The target is a bacterial helix-turn-helix domain-containing protein.

Target sequence: MEDTYAVTALAALAHADRLRAFRLLVKAGPGGLPSGEIAVRLTIMPTRMSFHLAGLDRSGLVHSWREGRQVRYAVRFTAMRALLAFLAEDCCDGHPEICGPEIGEMAAGGCGGRPADAGTTSAPRPAAAKPRPVGAKP

Starting minibinder sequence: SKKKSSKKEAARKALIDLARYLLLLFLGGNEEEIDAAFEEFLGVDFDQEDFTEAIREMIERRRA

Here is the predicted structure of the unmutated complex.
């Protein structure tokens, strides 16, 4: 990830309303959400929400398209992965001010190689990390 | 009431809090951890220019 992009992306996310919108879009996945639905869920005036979503779009974190009368927004997956890798580098370099030990363990699926399915290894097995099927014993 | 150096430390804290929030979000942290990290970020009063400088300081540290 270029350093200029990291500055632009983090600066765009350093706003409460933009950060709330981004969380909804991450959870919505590739299908995204219409601007109006985001505004309703967050109780933000539609024109203000559109302004914030345009800012996220300009930063490269999201993209938009027209679907009928609505503008729909979704996270740009490649940008999200690049930002994740950028943030995780500090954990790998031993800078706890960014991520701390808990997040470092979650991200440590392999510093340097970034397998797409790093989360499937689930190397640490704390009791409540994921619900197990009924067959798992107490 | 607050010093200038206190403002720069607030920006560094805000960057750390934002980074923790984003990492939890991307890596599938539980909703309670994500909410707590978001509230930590909201609790920091920072200047955007200081925030941008904190990001640049982090980048410079990596390149050294």

All structures and binding outcomes here were computed, and none should be taken as an experimental finding.

Trial 1 made the changes L23E and F26T. Binder Leu23 had touched target Leu87 and Ile103, and Phe26 had rested against target Phe22, Met80, Leu83 and Leu84. Carrying both, the design was probably a weaker binder than the starting baseline. Glu23 kept only target Ile103 and Thr26 only target Leu84, suggesting that polar side chains covered this greasy surface poorly.

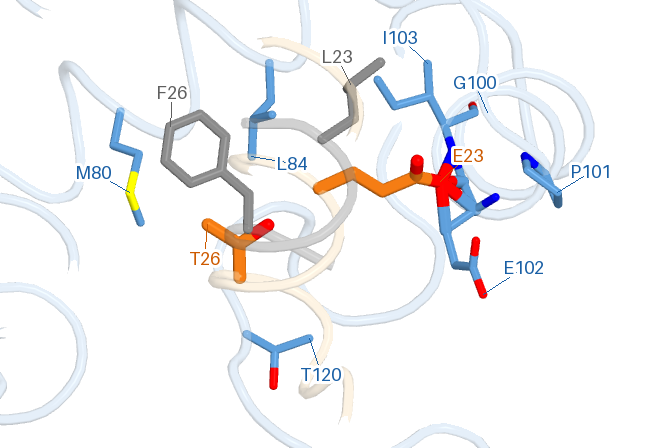
L23E and F26T near target Met80, Leu84 and Ile103, with old side chains gray, new ones orange and target residues blue. Throughout, dashed lines are the polar contacts of just the one model drawn; a bond that most other predictions lack is treated as absent in the text.

Trial 2 paired F38Y with I55F. Binder Phe38 had contacted target Leu19 and Arg20, and Ile55 target Val7 and Leu10. The binder bearing them was predicted to underperform the baseline. Tyr38 kept its partners, while Phe55 also reached target Ala6, Phe86, Leu87 and Cys91. Binder Leu22 and Leu23 lost target Leu87, so the larger ring may have displaced its neighbors.

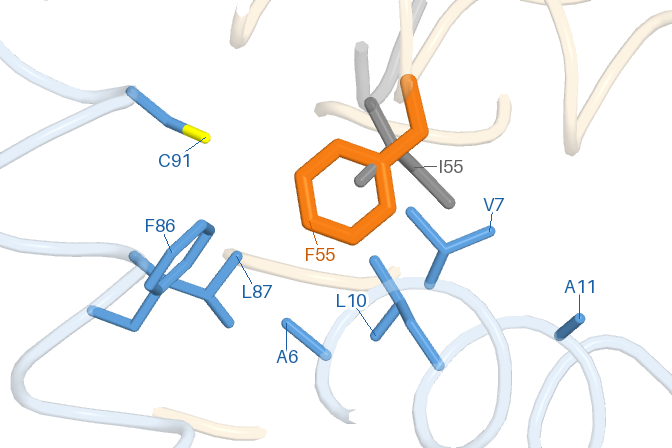
I55F beside target Val7, Leu10, Phe86 and Leu87.

Trial 3 combined R20Y, L23A, L25Y and F41H. Binder Arg20 had hydrogen-bonded to the target's Cys99 backbone, while Leu23, Leu25 and Phe41 had covered patches around target Leu87, Phe22 and Ala14, respectively. Predicted engagement of the target waned sharply. The variant could not be placed reliably, though lost hydrophobic packing was a plausible cause.

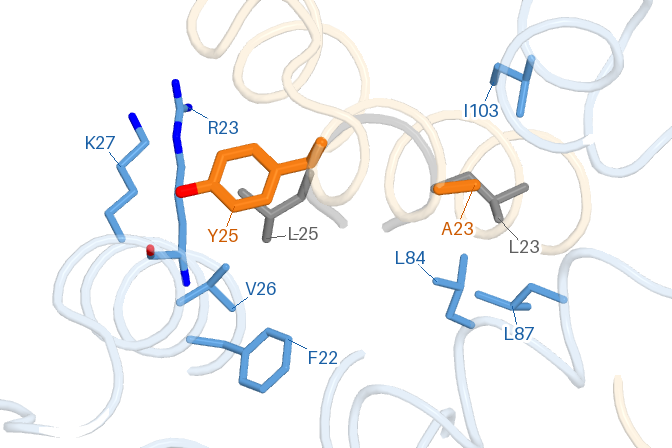
L25Y and L23A overlaid on the baseline pose, near target Phe22, Val26 and Leu87.

Trial 4 introduced L24F and I59K. Binder Leu24 had touched target Ile103, and Ile59 target Asp3 and Phe86. With these changes, binding was probably weaker than the baseline's. Phe24 added target Glu102 and Met106, and Lys59 formed a salt bridge to target Asp3, but binder Arg62 lost its hydrogen bond to the target's Phe86 backbone. These mixed effects gave no clear explanation.

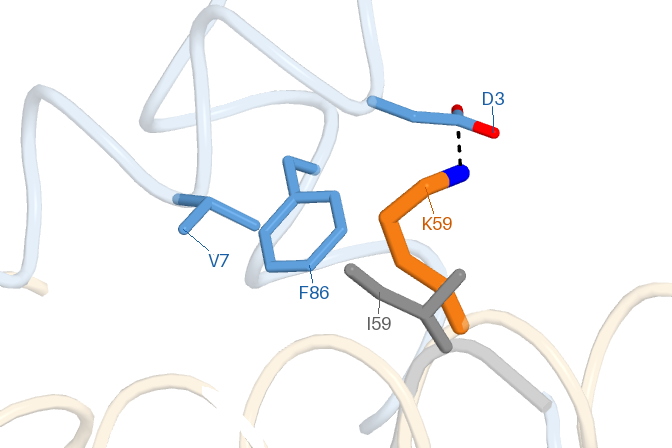
I59K with target Asp3, Val7 and Phe86.

Trial 5 brought together L27M, D35E, F51H and R62N. Binder Leu27 had touched target Leu84, Met106 and Ala107, and Phe51 target Leu10 and Ala14. Salt bridges had joined Asp35 to target Arg23, and Arg62 to target Glu89 and Asp90. In the predictions, this binder fell far short of the baseline. No dependable pose emerged, so no single change could be blamed.

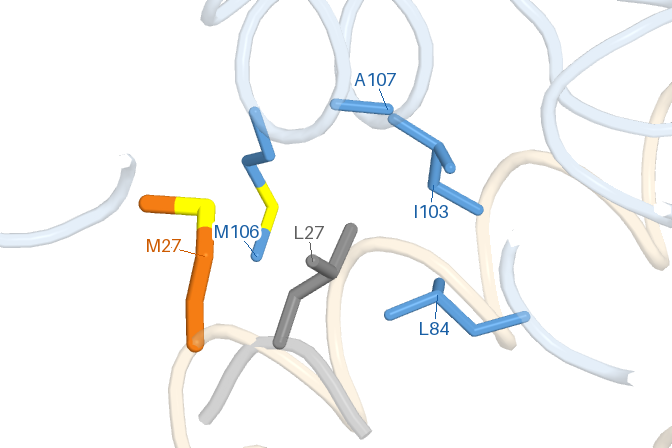
L27M overlaid on the baseline pose, near target Leu84, Met106 and Ala107.

Trial 6 tested L18Q, E31K, F38P and L42K. Binder Leu18, Phe38 and Leu42 had lined the target stretch from Leu13 to Arg20, and Glu31 had paired with target Arg23 and Lys27. Modelled engagement dropped steeply, and the geometry was uncertain. Proline may have disrupted binder helix 2, and the lysines may have been repelled by this basic region.

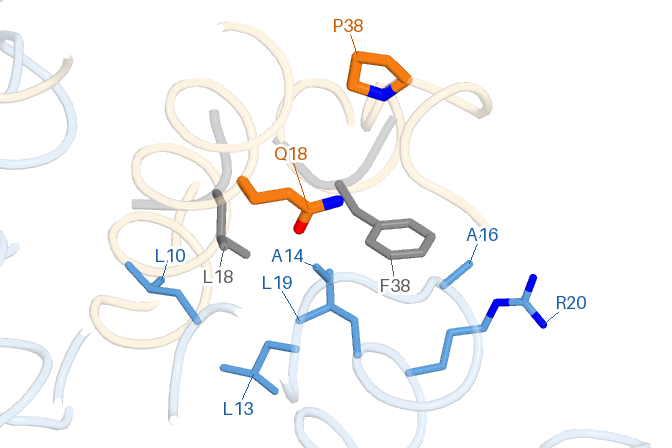
L18Q and F38P near target Leu13, Ala14, Leu19 and Arg20.

Trial 7 made R20K and M58A. Binder Arg20 had bonded to the target's Cys99 backbone, and Met58 had lain against target Phe86 and Asp90. The result was probably a weaker binder than the baseline. Lys20 touched target Ile103 instead, Ala58 made no lasting contact, and binder Arg62 lost its bonds to target Phe86 and Glu89. Alanine was perhaps too small for this site.

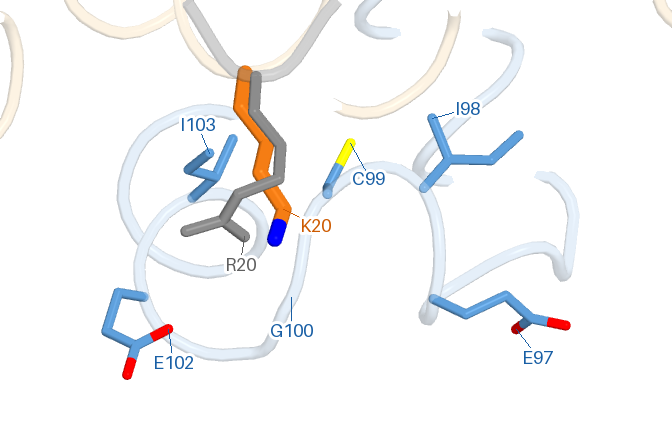
R20K near target Cys99 and Ile103.

Trial 8 paired L18Y with F38L. Binder Leu18 had contacted target Leu13, Ala14 and Leu19, and Phe38 target Leu19 and Arg20. The binder bearing them was computed to underperform the baseline. Tyr18 gained a hydrogen bond to the target's Leu10 backbone, but Leu38 lost target Arg20, and binder Phe46 and Phe51 also lost contacts. Redistributing bulk may have unsettled this hydrophobic cluster.

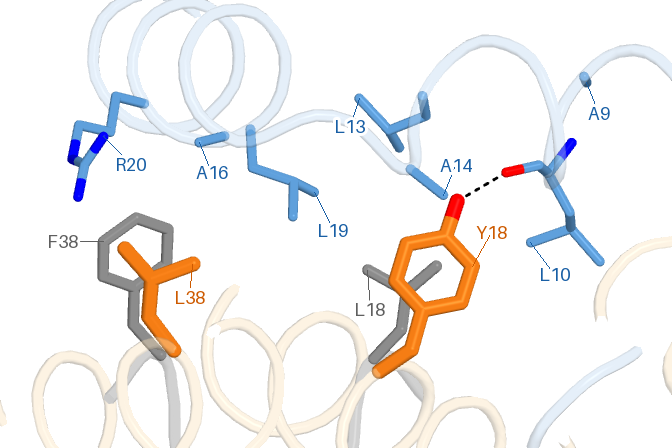
L18Y and F38L near target Leu10, Ala14, Leu19 and Arg20.

Trial 9 combined E31D, I34V, L42Y and R61W. Binder Glu31 had paired with target Arg23 and Lys27, Ile34 had touched target Arg23, Leu42 had met target Ala16, and Arg61 had grazed target His95. Predicted engagement waned. The new residues kept similar contacts, but binder Met58 lost target Asp90 and Arg62 lost target Phe86, suggesting an indirect cost along helix 3.

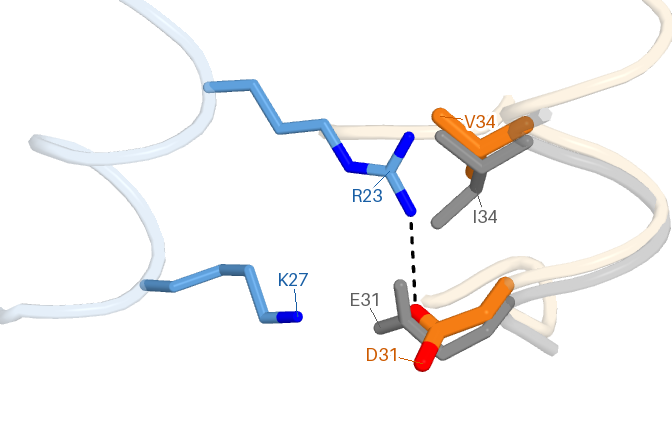
E31D and I34V with target Arg23 and Lys27.

Trial 10 introduced A19P, L25P, R56S and I59L. Binder Leu25 had contacted target Phe22, Arg23 and Val26, and Ile59 target Asp3 and Phe86, while Ala19 and Arg56 had only brushed the target. Carrying these changes, the design probably bound far more weakly than the baseline. Its placement was unresolved. Proline lacks a backbone amide hydrogen, so the pair likely distorted binder helix 1.

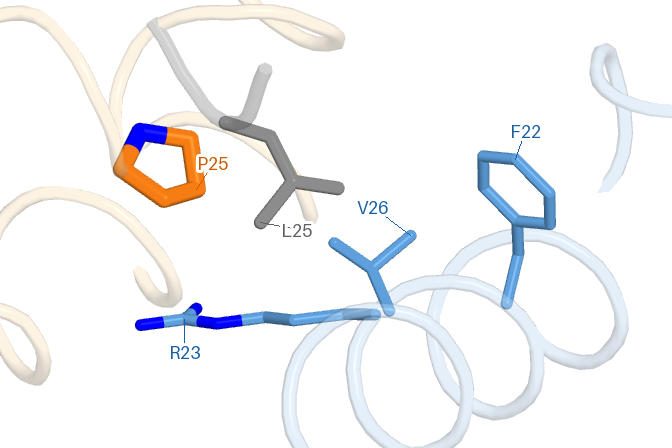
L25P overlaid on the baseline pose, beside target Phe22, Arg23 and Val26.

Trial 11 tested F26K and D35Y. Binder Phe26 had occupied the patch around target Phe22 and Met80, and Asp35 had paired with target Arg23. This binder was predicted to underperform the baseline by a wide margin. Lys26 retained only target Leu84, and Tyr35 found no stable partner. Losing aromatic packing and a salt bridge together probably explained the drop.

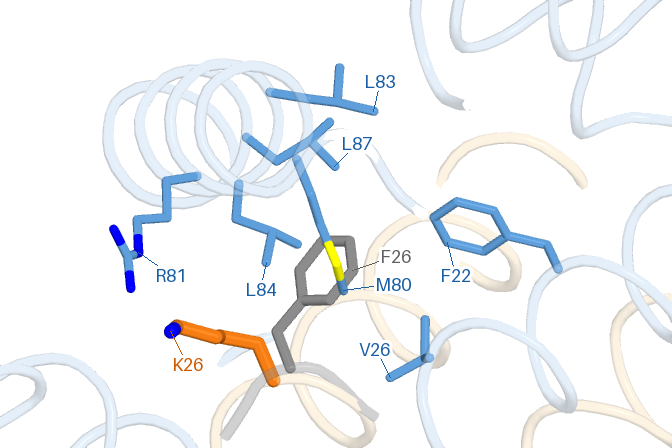
F26K near target Phe22, Met80, Leu83 and Leu84.

Trial 12 made F26D, F38Y, R62V and R63K. Binder Phe26 had filled that same patch, Phe38 had touched target Leu19 and Arg20, Arg62 had paired with target Glu89 and Asp90, and Arg63 with target Asp3. Computed engagement declined. Tyr38 gained a hydrogen bond to the target's Ala16 backbone and Lys63 kept the salt bridge, but Asp26 held only target Leu84 and Val62 could not pair with acids. The losses apparently outweighed the gain.

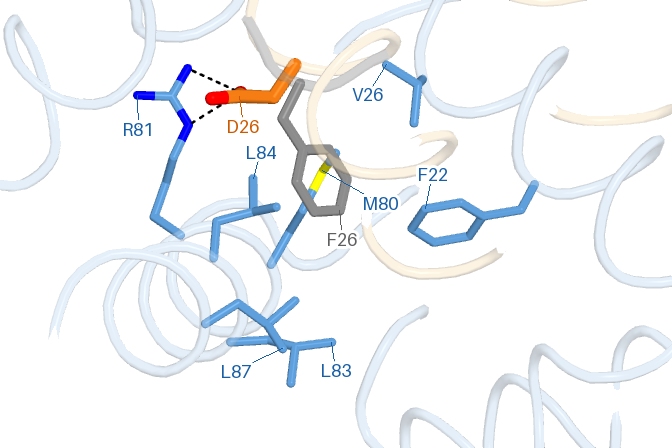
F26D near target Phe22, Met80, Leu83 and Leu84.

Trial 13 combined I16M, E40R, Q48M and M58W. Binder Ile16 had touched target Glu97 and Ile98, Gln48 had bonded to the target's Ala14 backbone, Met58 had met target Phe86 and Asp90, and Glu40 had lacked a regular partner. Carrying these changes, the design was probably a stronger binder, and it became the baseline. Trp58 lay against target Phe86, Leu87 and Ile98 and hydrogen-bonded to target Asp90. Met48 contacted target Ala11 and Ala14, Met16 kept target Ile98, and Arg40 remained unengaged. Tryptophan's broad ring and NH plausibly suited a greasy site edged by an acid, but its contribution was not isolated.

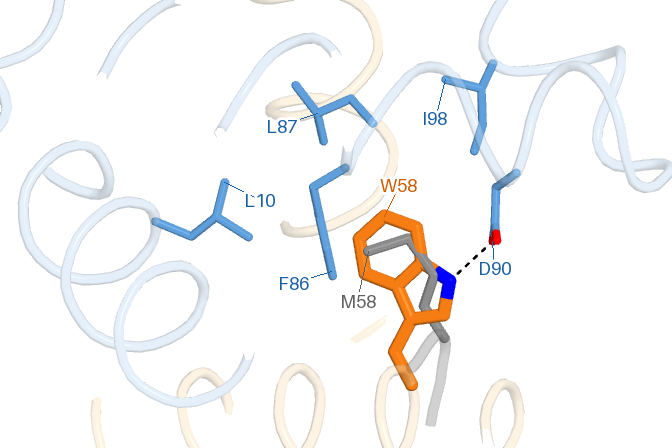
M58W among target Phe86, Leu87, Asp90 and Ile98.

Trial 14 introduced L42D and G43A in binder helix 2. Leu42 had touched target Ala16, while Gly43 had made no consistent contact. The binder bearing them was predicted to outperform the baseline, and both were carried forward. Asp42 only skimmed target Ala16 and Ala43 gained no partner, so contacts did not explain the gain. Replacing glycine may have steadied the helix, or aspartate may have suited the nearby positive charge.

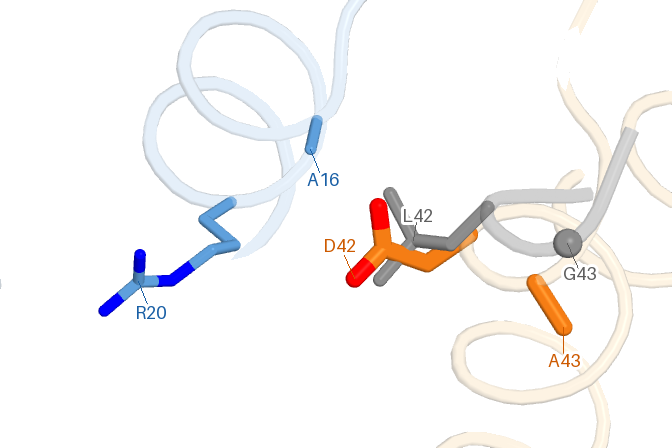
L42D and G43A near target Ala16 and Arg20.

Trial 15 paired L23R with I59L. Binder Leu23 had contacted target Leu87, Ala88 and Ile103, and Ile59 target Asp3 and Phe86. Modelled engagement waned relative to the new baseline. Leu59 kept its partners, while binder Arg23 bonded to the target's Leu87 backbone and paired with target Asp90. These polar links probably failed to repay the lost hydrophobic packing.

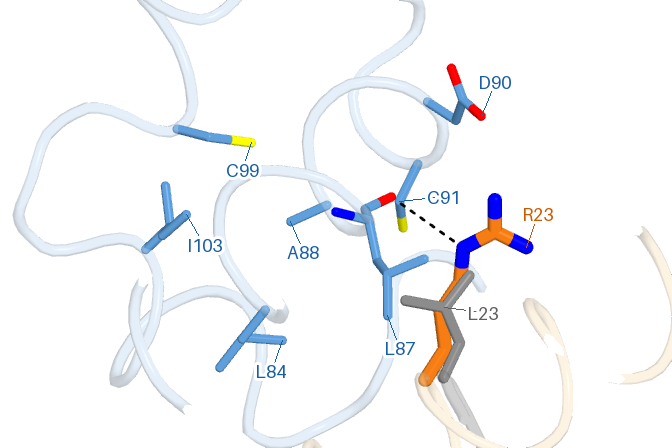
L23R near target Leu87, Asp90 and Ile103.

Trial 16 tested F38A and F51R. Binder Phe38 had covered target Ala16, Leu19 and Arg20, and Phe51 target Ala14. The variant was probably a far weaker binder than the baseline. Arg51 hydrogen-bonded to the backbone of target Ala11 and Ala14, but binder Met48 lost those partners and Ala38 held nothing steadily. Stripping out both rings likely hollowed this side of the interface.

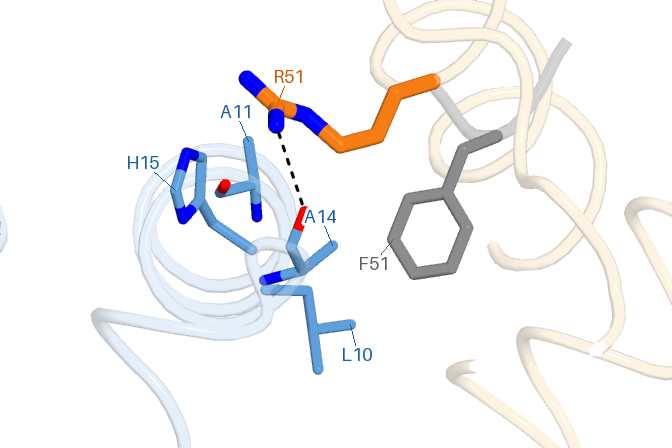
F51R beside target Ala11 and Ala14.

Trial 17 made M16Y and E31Y. Binder Met16 had touched target Ile98, and Glu31 had formed salt bridges with target Arg23 and Lys27. The binder bearing them was predicted to perform like the baseline, and neither change was kept. Tyr16 added target Glu97, while Tyr31 hardly reached its former partners. Either the effects cancelled or neither mattered much.

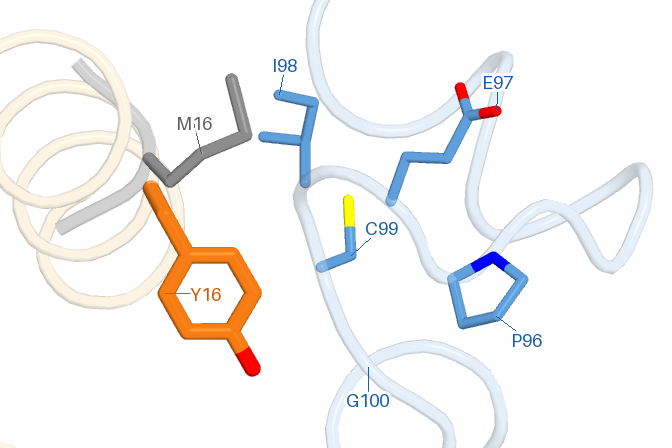
M16Y beside target Glu97 and Ile98.

The best design came from trial 14 and carried I16M, E40R, L42D, G43A, Q48M and M58W. It was predicted to bind far better than the start, with a confidently modelled interface.

Final sequence: SKKKSSKKEAARKALMDLARYLLLLFLGGNEEEIDAAFERFDAVDFDMEDFTEAIREWIERRRA

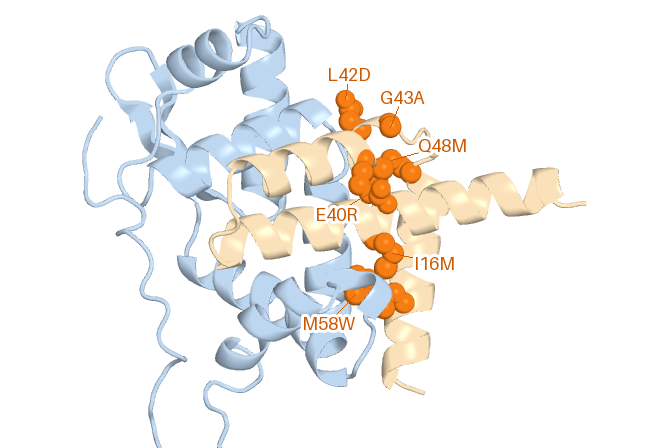
The final complex, with the target pale blue, the binder pale orange and side chains that differ from the start as orange spheres.

Overall, the predictions favored a broad hydrophobic face. On binder helix 1, that meant leucines at 18, 22, 23 and 25, with Phe26 against target Phe22, Met80, Leu83 and Leu84. Binder Phe38, Phe41, Met48 and Phe51 covered the region around target Ala14 and Leu19, and Trp58 lay beside target Phe86 and Asp90, although Met48 and Trp58 were favored only as part of a group. At the edges, binder Asp35 met target Arg23, and binder Arg62 and Arg63 met target acids. Binder Glu31 appeared more negotiable, and position 42 did not need a hydrophobic side chain.

The predictions disfavored variants that put prolines in helices, polar residues at binder positions 23, 26 or 51, or alanine at 38 or 58. Added hydrogen bonds and salt bridges did not appear to compensate for lost hydrophobic packing.